User: How does a binder grip a surface where exposed hydrophobic side chains lie among many acidic ones? My target is an actinomycete acyl carrier protein, and my binder is a nanobody, numbered sequentially rather than by an antibody scheme.

Target: MSTDMGTDVGTDVLKDIVGMLVDVVGEDFLLDLDVGLDTTFNEDLALESIEFVALAEKLQRRYGERVEFAAFIAGMDLDQIMRMTVGDLVRHVESRLRPAGL

Starting nanobody: QVQLVESGGGLVQAGGSLRLSCGASGTTLRDSILGWYRQASGKQRELVASILTDGSTRYADSVKGRFTISRDNAKNTVYLQMNSLKPEDTAVYYCKAMIRLPGDFRNYWGQGTQVTVSS

Here is the predicted structure of the unmutated complex.
Amino acid sequence: MSTDMGTDVGTDVLKDIVGMLVDVVGEDFLLDLDVGLDTTFNEDLALESIEFVALAEKLQRRYGERVEFAAFIAGMDLDQIMRMTVGDLVRHVESRLRPAGL
Amino acid sequence: QVQLVESGGGLVQAGGSLRLSCGASGTTLRDSILGWYRQASGKQRELVASILTDGSTRYADSVKGRFTISRDNAKNTVYLQMNSLKPEDTAVYYCKAMIRLPGDFRNYWGQGTQVTVSS
Repeated sequence: MSTDMGTDVGTDVLKDIVGMLVDVVGEDFLLDLDVGLDTTFNEDLALESIEFVALAEKLQRRYGERVEFAAFIAGMDLDQIMRMTVGDLVRHVESRLRPAGL
Repeated sequence: QVQLVESGGGLVQAGGSLRLSCGASGTTLRDSILGWYRQASGKQRELVASILTDGSTRYADSVKGRFTISRDNAKNTVYLQMNSLKPEDTAVYYCKAMIRLPGDFRNYWGQGTQVTVSS
């Protein structure tokens, strides 16, 4: 029954990201579109750059500096950004929330 | 298997009220994004109301102040209270859930329930 609150074990990053996506793009856009780890931001979600910036700001607010979103994006070229999946973002966030040495 | 079942539709006089219910089986609605949509004859399905995972609600402009969406996680049910009904509210009403599953969120629809508002 020990709980590890905050940003580490027990955080449902996919749930957080999906909630943020609905907030940014609206429920009508996600009508009949299942969202999973292979869902792409560009092709499947048709996320415009301003919407992606809004998503990034929500993630920064939720998880703080330790997830290093600016560095994550700066490390990508345009082709990588165009092919980025929800799973890529989930894995990045999870890796930054994991305690060192785990 | 996941199933959503609407109830509470029917014929009602203008100015009247109805409460729609949508019960889920085969899953929990906890952590789901829930909504009510409607489709009038010959028209596209439209969002009526939704309730997000954080409890925030949204409404179509045409129903604001008249309709209220709510959820009861203990009963695994989402509701739509419809007051001050108008003939233009006549439609088939659908429950929809984006349900949290391992690895994804998946969309499920109910079968629909007819609401007919007579003048």

Advisor: It has to cover the greasy patches while leaving nearby charges with water or a partner. The structures and binding effects here, however plausible, are computed rather than measured. Mutations are always in the binder, and each step is compared with the baseline, the best design so far.

User: Would you expect D31Y, in CDR1, to destabilise the complex?

Advisor: Yes, it is predicted to be destabilised. D31 lies against target K15 and forms a salt bridge with it. The variant has no reliable pose, but neutral tyrosine cannot preserve that charge pairing, which may explain the loss.

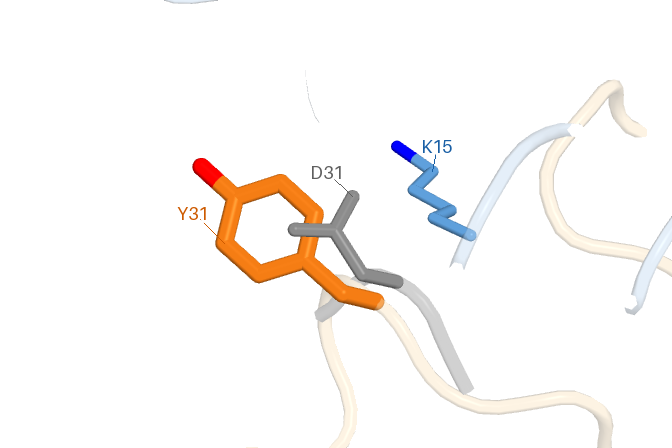
D31Y is overlaid on the earlier pose near target K15, with the old side chain gray, the new one orange and target residues blue. In every panel, a dashed line is a polar contact in that particular model; a bond that most other predictions lack is treated as absent in the text.

User: Is complex formation favoured or disfavoured by R58K, in CDR2?

Advisor: Favoured, in the prediction, so K58 enters the baseline. Arginine pairs with target D23 and E27, whereas lysine pairs only with D23. The contacts do not explain the gain.

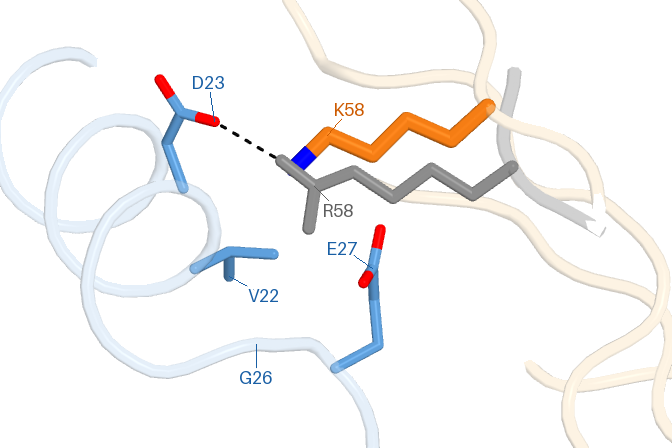
R58K is shown with target V22, D23, G26 and E27.

User: Is the L52R variant a stronger binder than the baseline?

Advisor: No, it is predicted to be far weaker. L52, in CDR2, only grazes target V22 and E27. The arginine variant cannot be placed with confidence, so why it fares badly in this sequence is unclear.

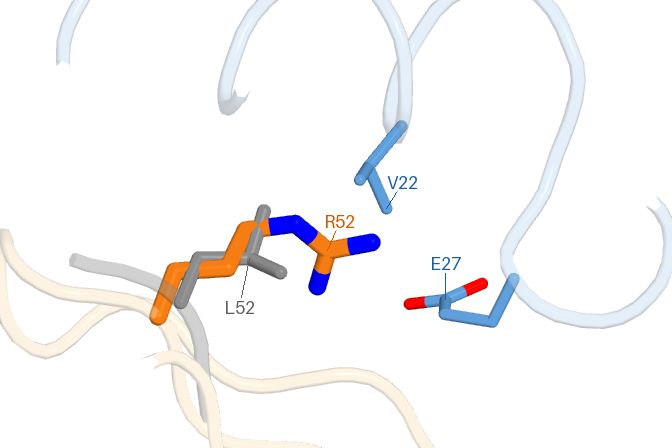
L52R is overlaid on the earlier pose beside target V22 and E27.

User: Does S50D reduce affinity for the target?

Advisor: Yes, predicted affinity falls sharply. S50, in CDR2, rests against target E27 and hydrogen-bonds to it. No dependable pose emerges for aspartate, which probably replaces a hydrogen-bond donor with a charge that repels the glutamate.

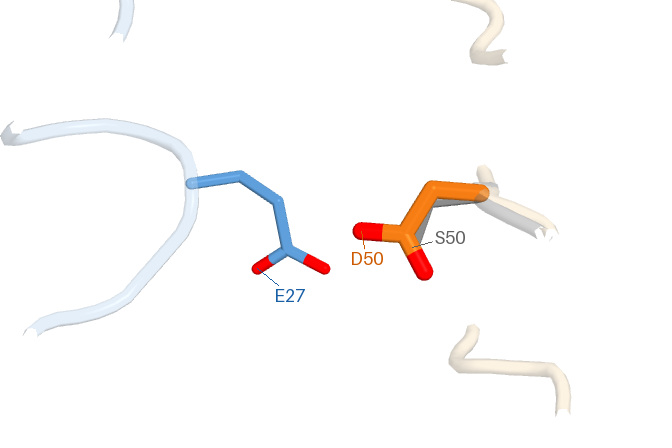
S50D is overlaid on the earlier pose beside target E27.

User: Would T53D+D104R disrupt binding?

Advisor: No, the pair enhances predicted binding, and both join the baseline. In CDR2, D53 keeps threonine's packing against target K15 and adds a salt bridge to it. In CDR3, D104 only brushes target L14, V35 and G36, while R104 pairs with target D34. Both mutations complement a target charge, but this step cannot separate their contributions.

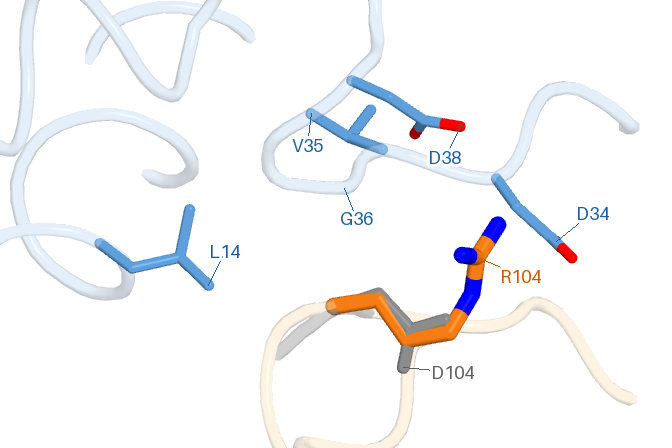
D104R is shown with target L14, D34, V35, G36 and D38.

User: Would you expect F105S to destabilise the complex?

Advisor: Yes, severe destabilisation is predicted. F105, in CDR3, sits against target L14, K15 and V18, while its backbone hydrogen-bonds to that of target V35. The serine variant has no trustworthy pose, and such a small, polar side chain presumably leaves the hydrophobic patch uncovered.

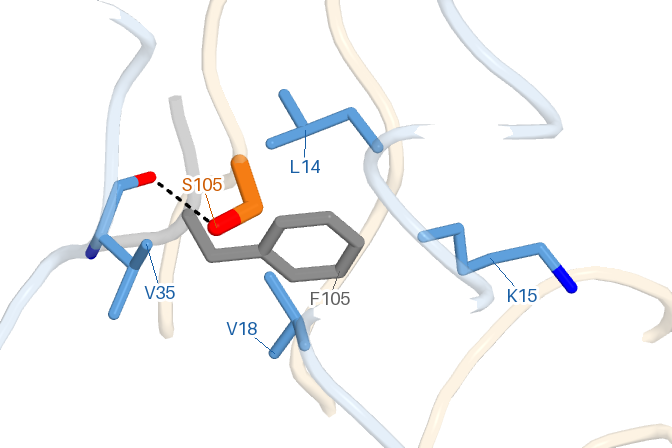
F105S is shown with target L14, K15, V18 and V35.

User: Is complex formation favoured or disfavoured by the reversal K58R?

Advisor: Neither, as predicted formation is about the same, and K58 stays. Arginine keeps the salt bridge to target D23 and adds hydrogen bonds to the backbone of target V22 and D23, while binder R104 loses its bridge to target D34. Lysine's earlier advantage may depend on the surrounding sequence.

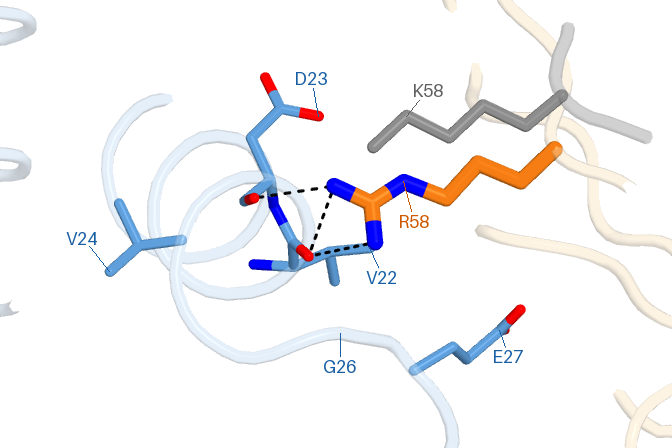
K58R is shown with target V22, D23 and E27.

User: Is the I33L+G103I variant a stronger binder than the baseline?

Advisor: No, it is predicted to be weaker. In CDR1, L33 settles against target V22, which isoleucine only skims. In CDR3, I103 keeps glycine's backbone hydrogen bond with target L37 and adds packing there. However, binder R104 and W109 lose their links to target D34 and D32, respectively. Neither mutation can be blamed alone.

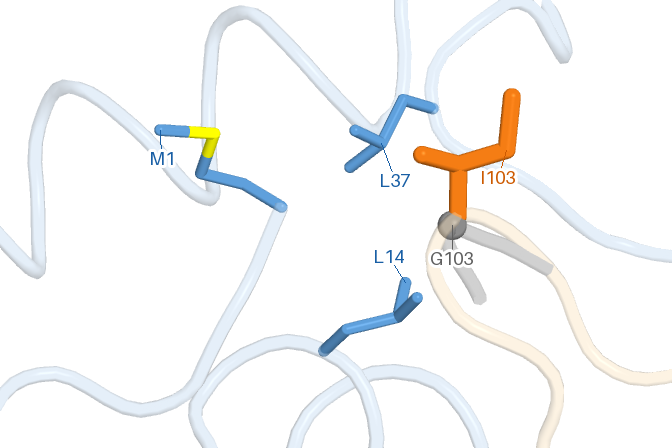
G103I is shown with target M1, L14 and L37.

User: Does F105V reduce affinity?

Advisor: Yes, computed affinity drops steeply. Valine retains contact with target L14 and V18 and the backbone bond to V35, but leaves target K15. Despite some new contacts elsewhere, binder K96 comes off target L31, and binder N107 loses its backbone bond to target D34. Hydrophobicity alone seems insufficient at this position.

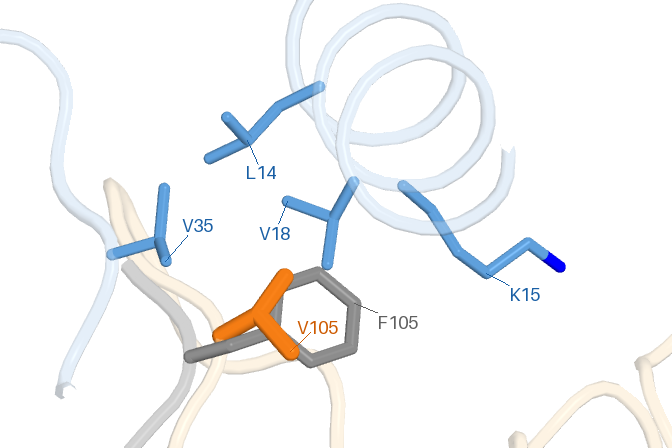
F105V is shown with target L14, K15, V18 and V35.

User: Would G103L disrupt binding?

Advisor: Yes, predicted binding suffers. Leucine loses the backbone hydrogen bond to target L37 and makes only glancing contact with target L14, G36 and L37. Binder R104 also loses its salt bridge. Glycine may allow a loop shape that bulkier residues strain.

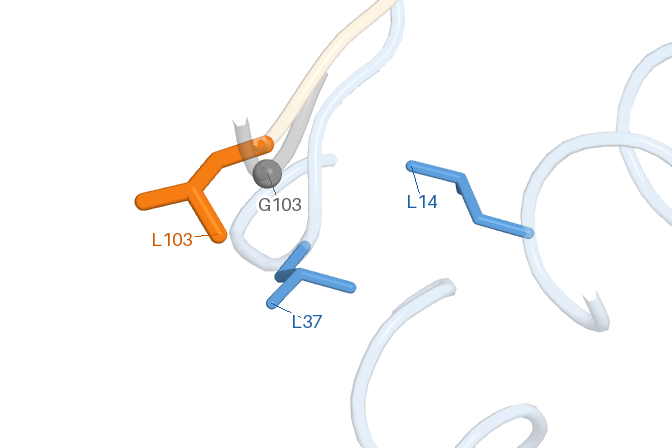
G103L is shown with target L14 and L37.

User: Would you expect R104K to destabilise the complex?

Advisor: No, modelled stability stays about the same, and R104 is kept. Lysine gives up the salt bridge to target D34 and merely brushes target L14, V35 and G36, which suggests that the bridge contributes little.

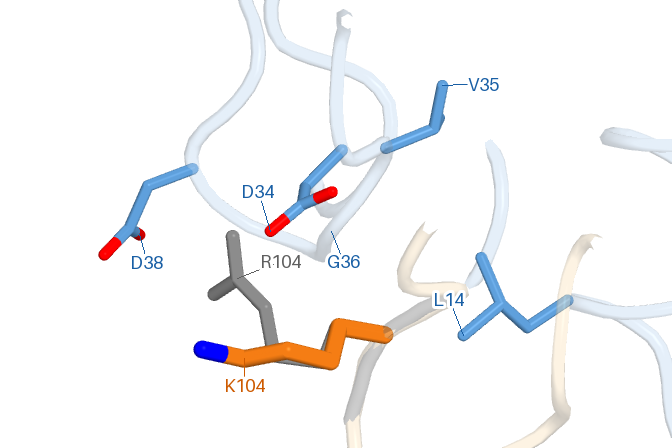
R104K is shown with target L14, D34, V35, G36 and D38.

User: Is complex formation favoured or disfavoured by N107Y?

Advisor: Strongly disfavoured, by prediction. N107, in CDR3, hydrogen-bonds to the backbone of target L33, and its own backbone bonds to target D34. The variant's pose is uncertain, but a bulky ring plausibly cannot fit this close polar pairing.

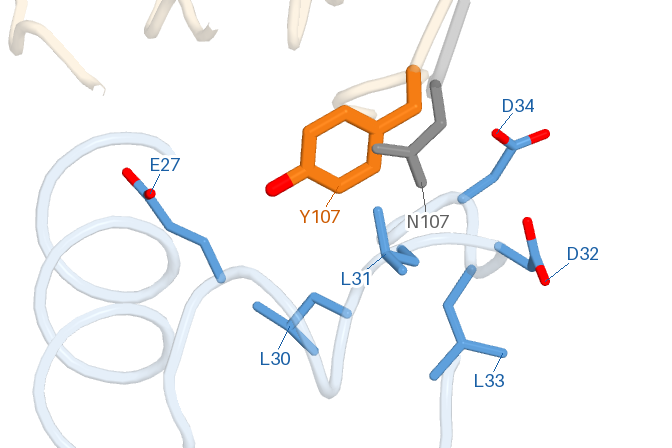
N107Y is shown with target E27 and L30 through D34.

User: Is the R100S+F105D variant a stronger binder than the baseline?

Advisor: No, it is expected to be far weaker. R100, in CDR3, pairs with target D12 and leans on target L14, in the patch that binder F105 covers. No credible pose is found for the variant. Losing that charge pair and putting a carboxylate on a greasy surface could both hurt, though their shares are unknown.

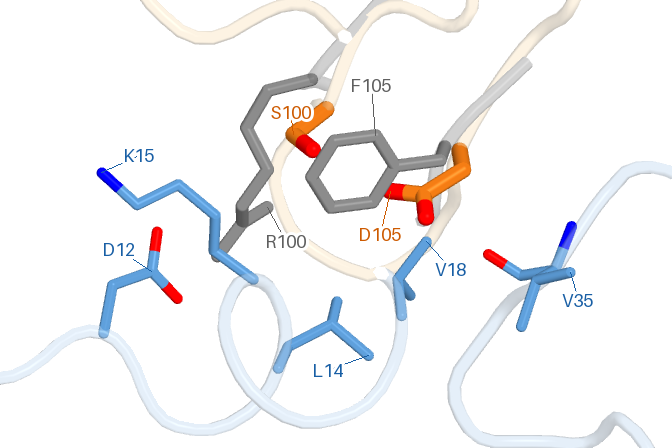
R100S+F105D is overlaid on the earlier pose near target D12, L14, K15, V18 and V35.

User: Does D31S+G103V reduce affinity?

Advisor: Yes, predicted affinity decreases. S31 loses aspartate's salt bridge and hardly reaches target K15. V103 keeps the backbone bond to target L37 and adds packing, while binder R104 trades its bridge with target D34 for a bond to that residue's backbone. Earlier single mutations at both positions are unfavourable, so either could contribute.

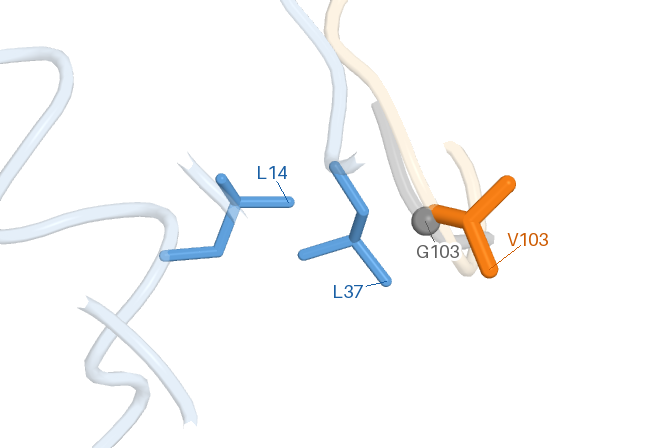
G103V is shown with target L14 and L37.

User: Would R104N disrupt binding?

Advisor: Yes, modelled binding weakens. Asparagine loses the bridge to target D34 and only skims target L14, V35 and G36. Since lysine does the same without penalty, that is an unlikely cause. Binder W109 also loses its hydrogen bond to target D32, which may matter, although binder K58 gains a bridge to target E27.

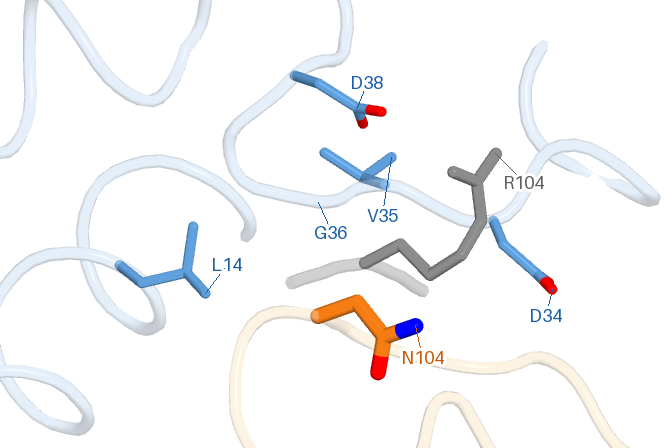
R104N is shown with target L14, D34, V35, G36 and D38.

User: Would you expect F105I to destabilise the complex?

Advisor: Yes, predicted stability falls greatly. Isoleucine keeps phenylalanine's target partners, L14, K15, V18 and V35. Yet binder D31 and K96 lose their packing on target K15 and L31, and binder N107 loses its backbone bond to target D34. The broad aromatic ring may seat the surrounding interface in a way the smaller replacements cannot.

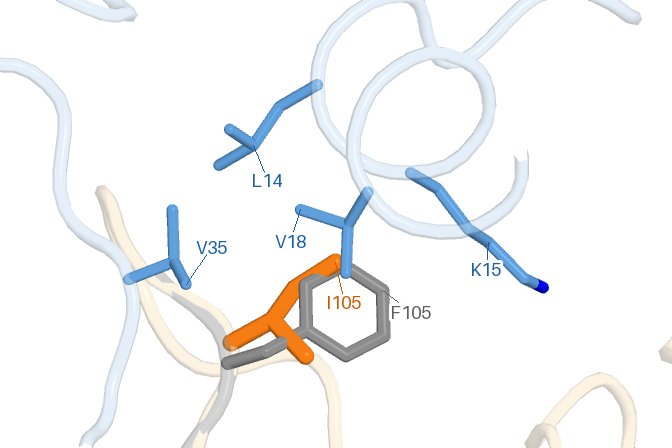
F105I is shown with target L14, K15, V18 and V35.

User: Is complex formation favoured or disfavoured by M98V+R100W, both in CDR3?

Advisor: Heavily disfavoured, according to the prediction. M98 lightly touches target V18, V22, L33 and V35, while binder R100 meets target D12 and L14. The variant cannot be reliably positioned. Tryptophan cannot replace the salt bridge and valine has less reach than methionine, but neither effect is isolated.

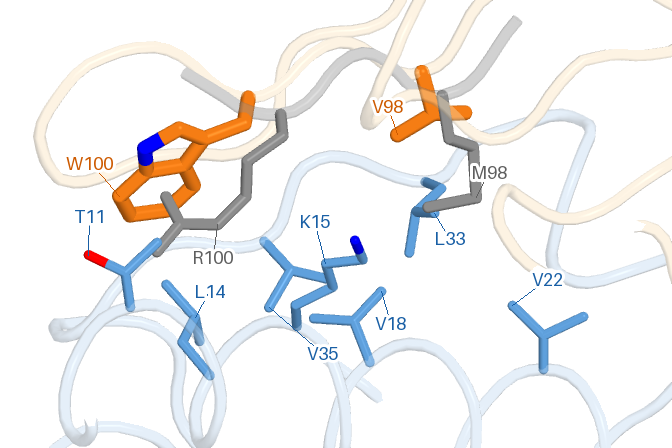
M98V+R100W is shown with target residues including L14, V18, V22, L33 and V35.

User: Is the R104E variant a stronger binder than the baseline?

Advisor: No, it is predicted to be about equivalent, so R104 remains. Glutamate replaces the salt bridge with a like charge near target D34. Tolerance of this reversal again suggests that the bridge is dispensable, though it leaves asparagine's penalty unexplained.

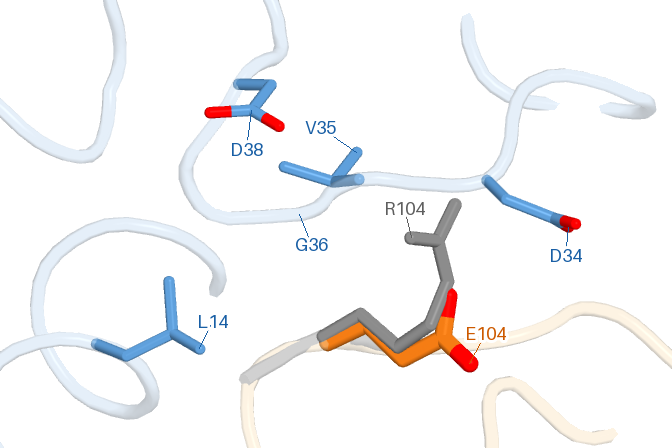
R104E is shown with target L14, D34, V35, G36 and D38.

User: Does L52R reduce affinity when made on the current baseline?

Advisor: No, predicted affinity increases, and R52 joins the baseline. Here L52 has no persistent target contact, whereas arginine lies against target G19 and V22, hydrogen-bonds to the G19 backbone and forms a salt bridge with target D23. Binder M98 gains packing against target V18 and V35, while binder R104 loses its bridge.

The only sequence difference from the earlier, strongly unfavourable L52R step is T53D+D104R. Perhaps the neighbouring D53 balances or orients the arginine, but that is an inference.

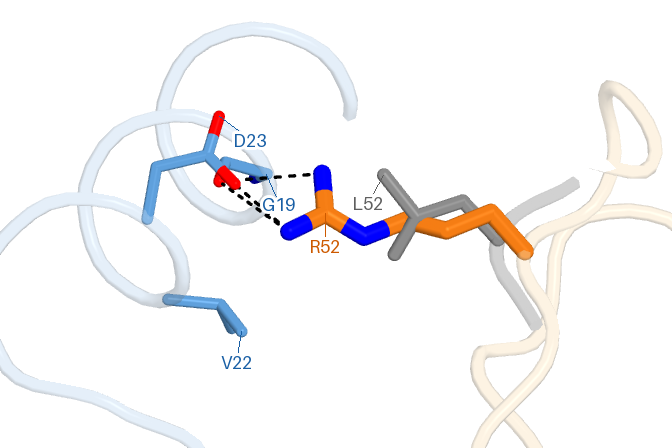
L52R is shown with target G19, V22 and D23.

User: Which design is best overall?

Advisor: The one carrying L52R+T53D+R58K+D104R. It is predicted to bind far better than the start, with moderate confidence in its modelled interface.

Final nanobody: QVQLVESGGGLVQAGGSLRLSCGASGTTLRDSILGWYRQASGKQRELVASIRDDGSTKYADSVKGRFTISRDNAKNTVYLQMNSLKPEDTAVYYCKAMIRLPGRFRNYWGQGTQVTVSS

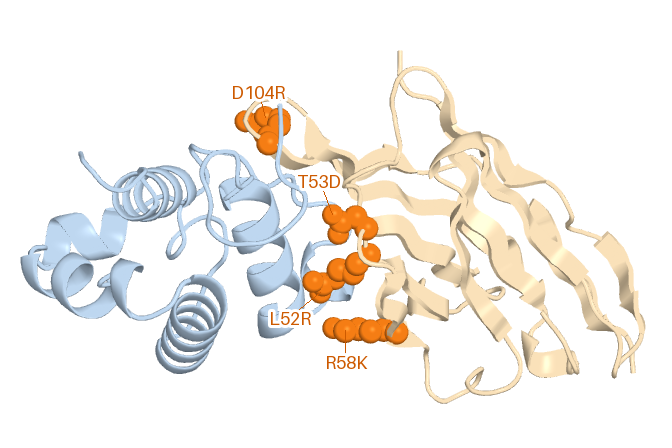
The whole final complex shows the target in pale blue and the binder in pale orange, with side chains that differ from the start as orange spheres.

User: What does this target want from a binder?

Advisor: The predictions favour a hydrophobic centre ringed by matched polar groups. At the centre, they favour phenylalanine at binder position 105, over target L14, K15 and V18. Along the target's L33 to L37 loop, they favour glycine at binder position 103 and a compact amide at 107. Framework Y37 and W109, with K96 of CDR3, cover target L31, though these binder positions are untested.

Around that centre, the favoured binder offers acidic D31 and D53 to target K15, basic R52 and K58 to target D23, R100 to target D12, and the S50 hydroxyl to target E27. The evidence for D53 and R100 comes only from paired mutations, and R52 helps only with T53D+D104R present. Binder position 104 accepts either charge, though asparagine fares worse.

The predictions argue against smaller side chains at 105, even hydrophobic ones, against bulk at 103 or 107, and against removing the acid at 31 or adding one at 50.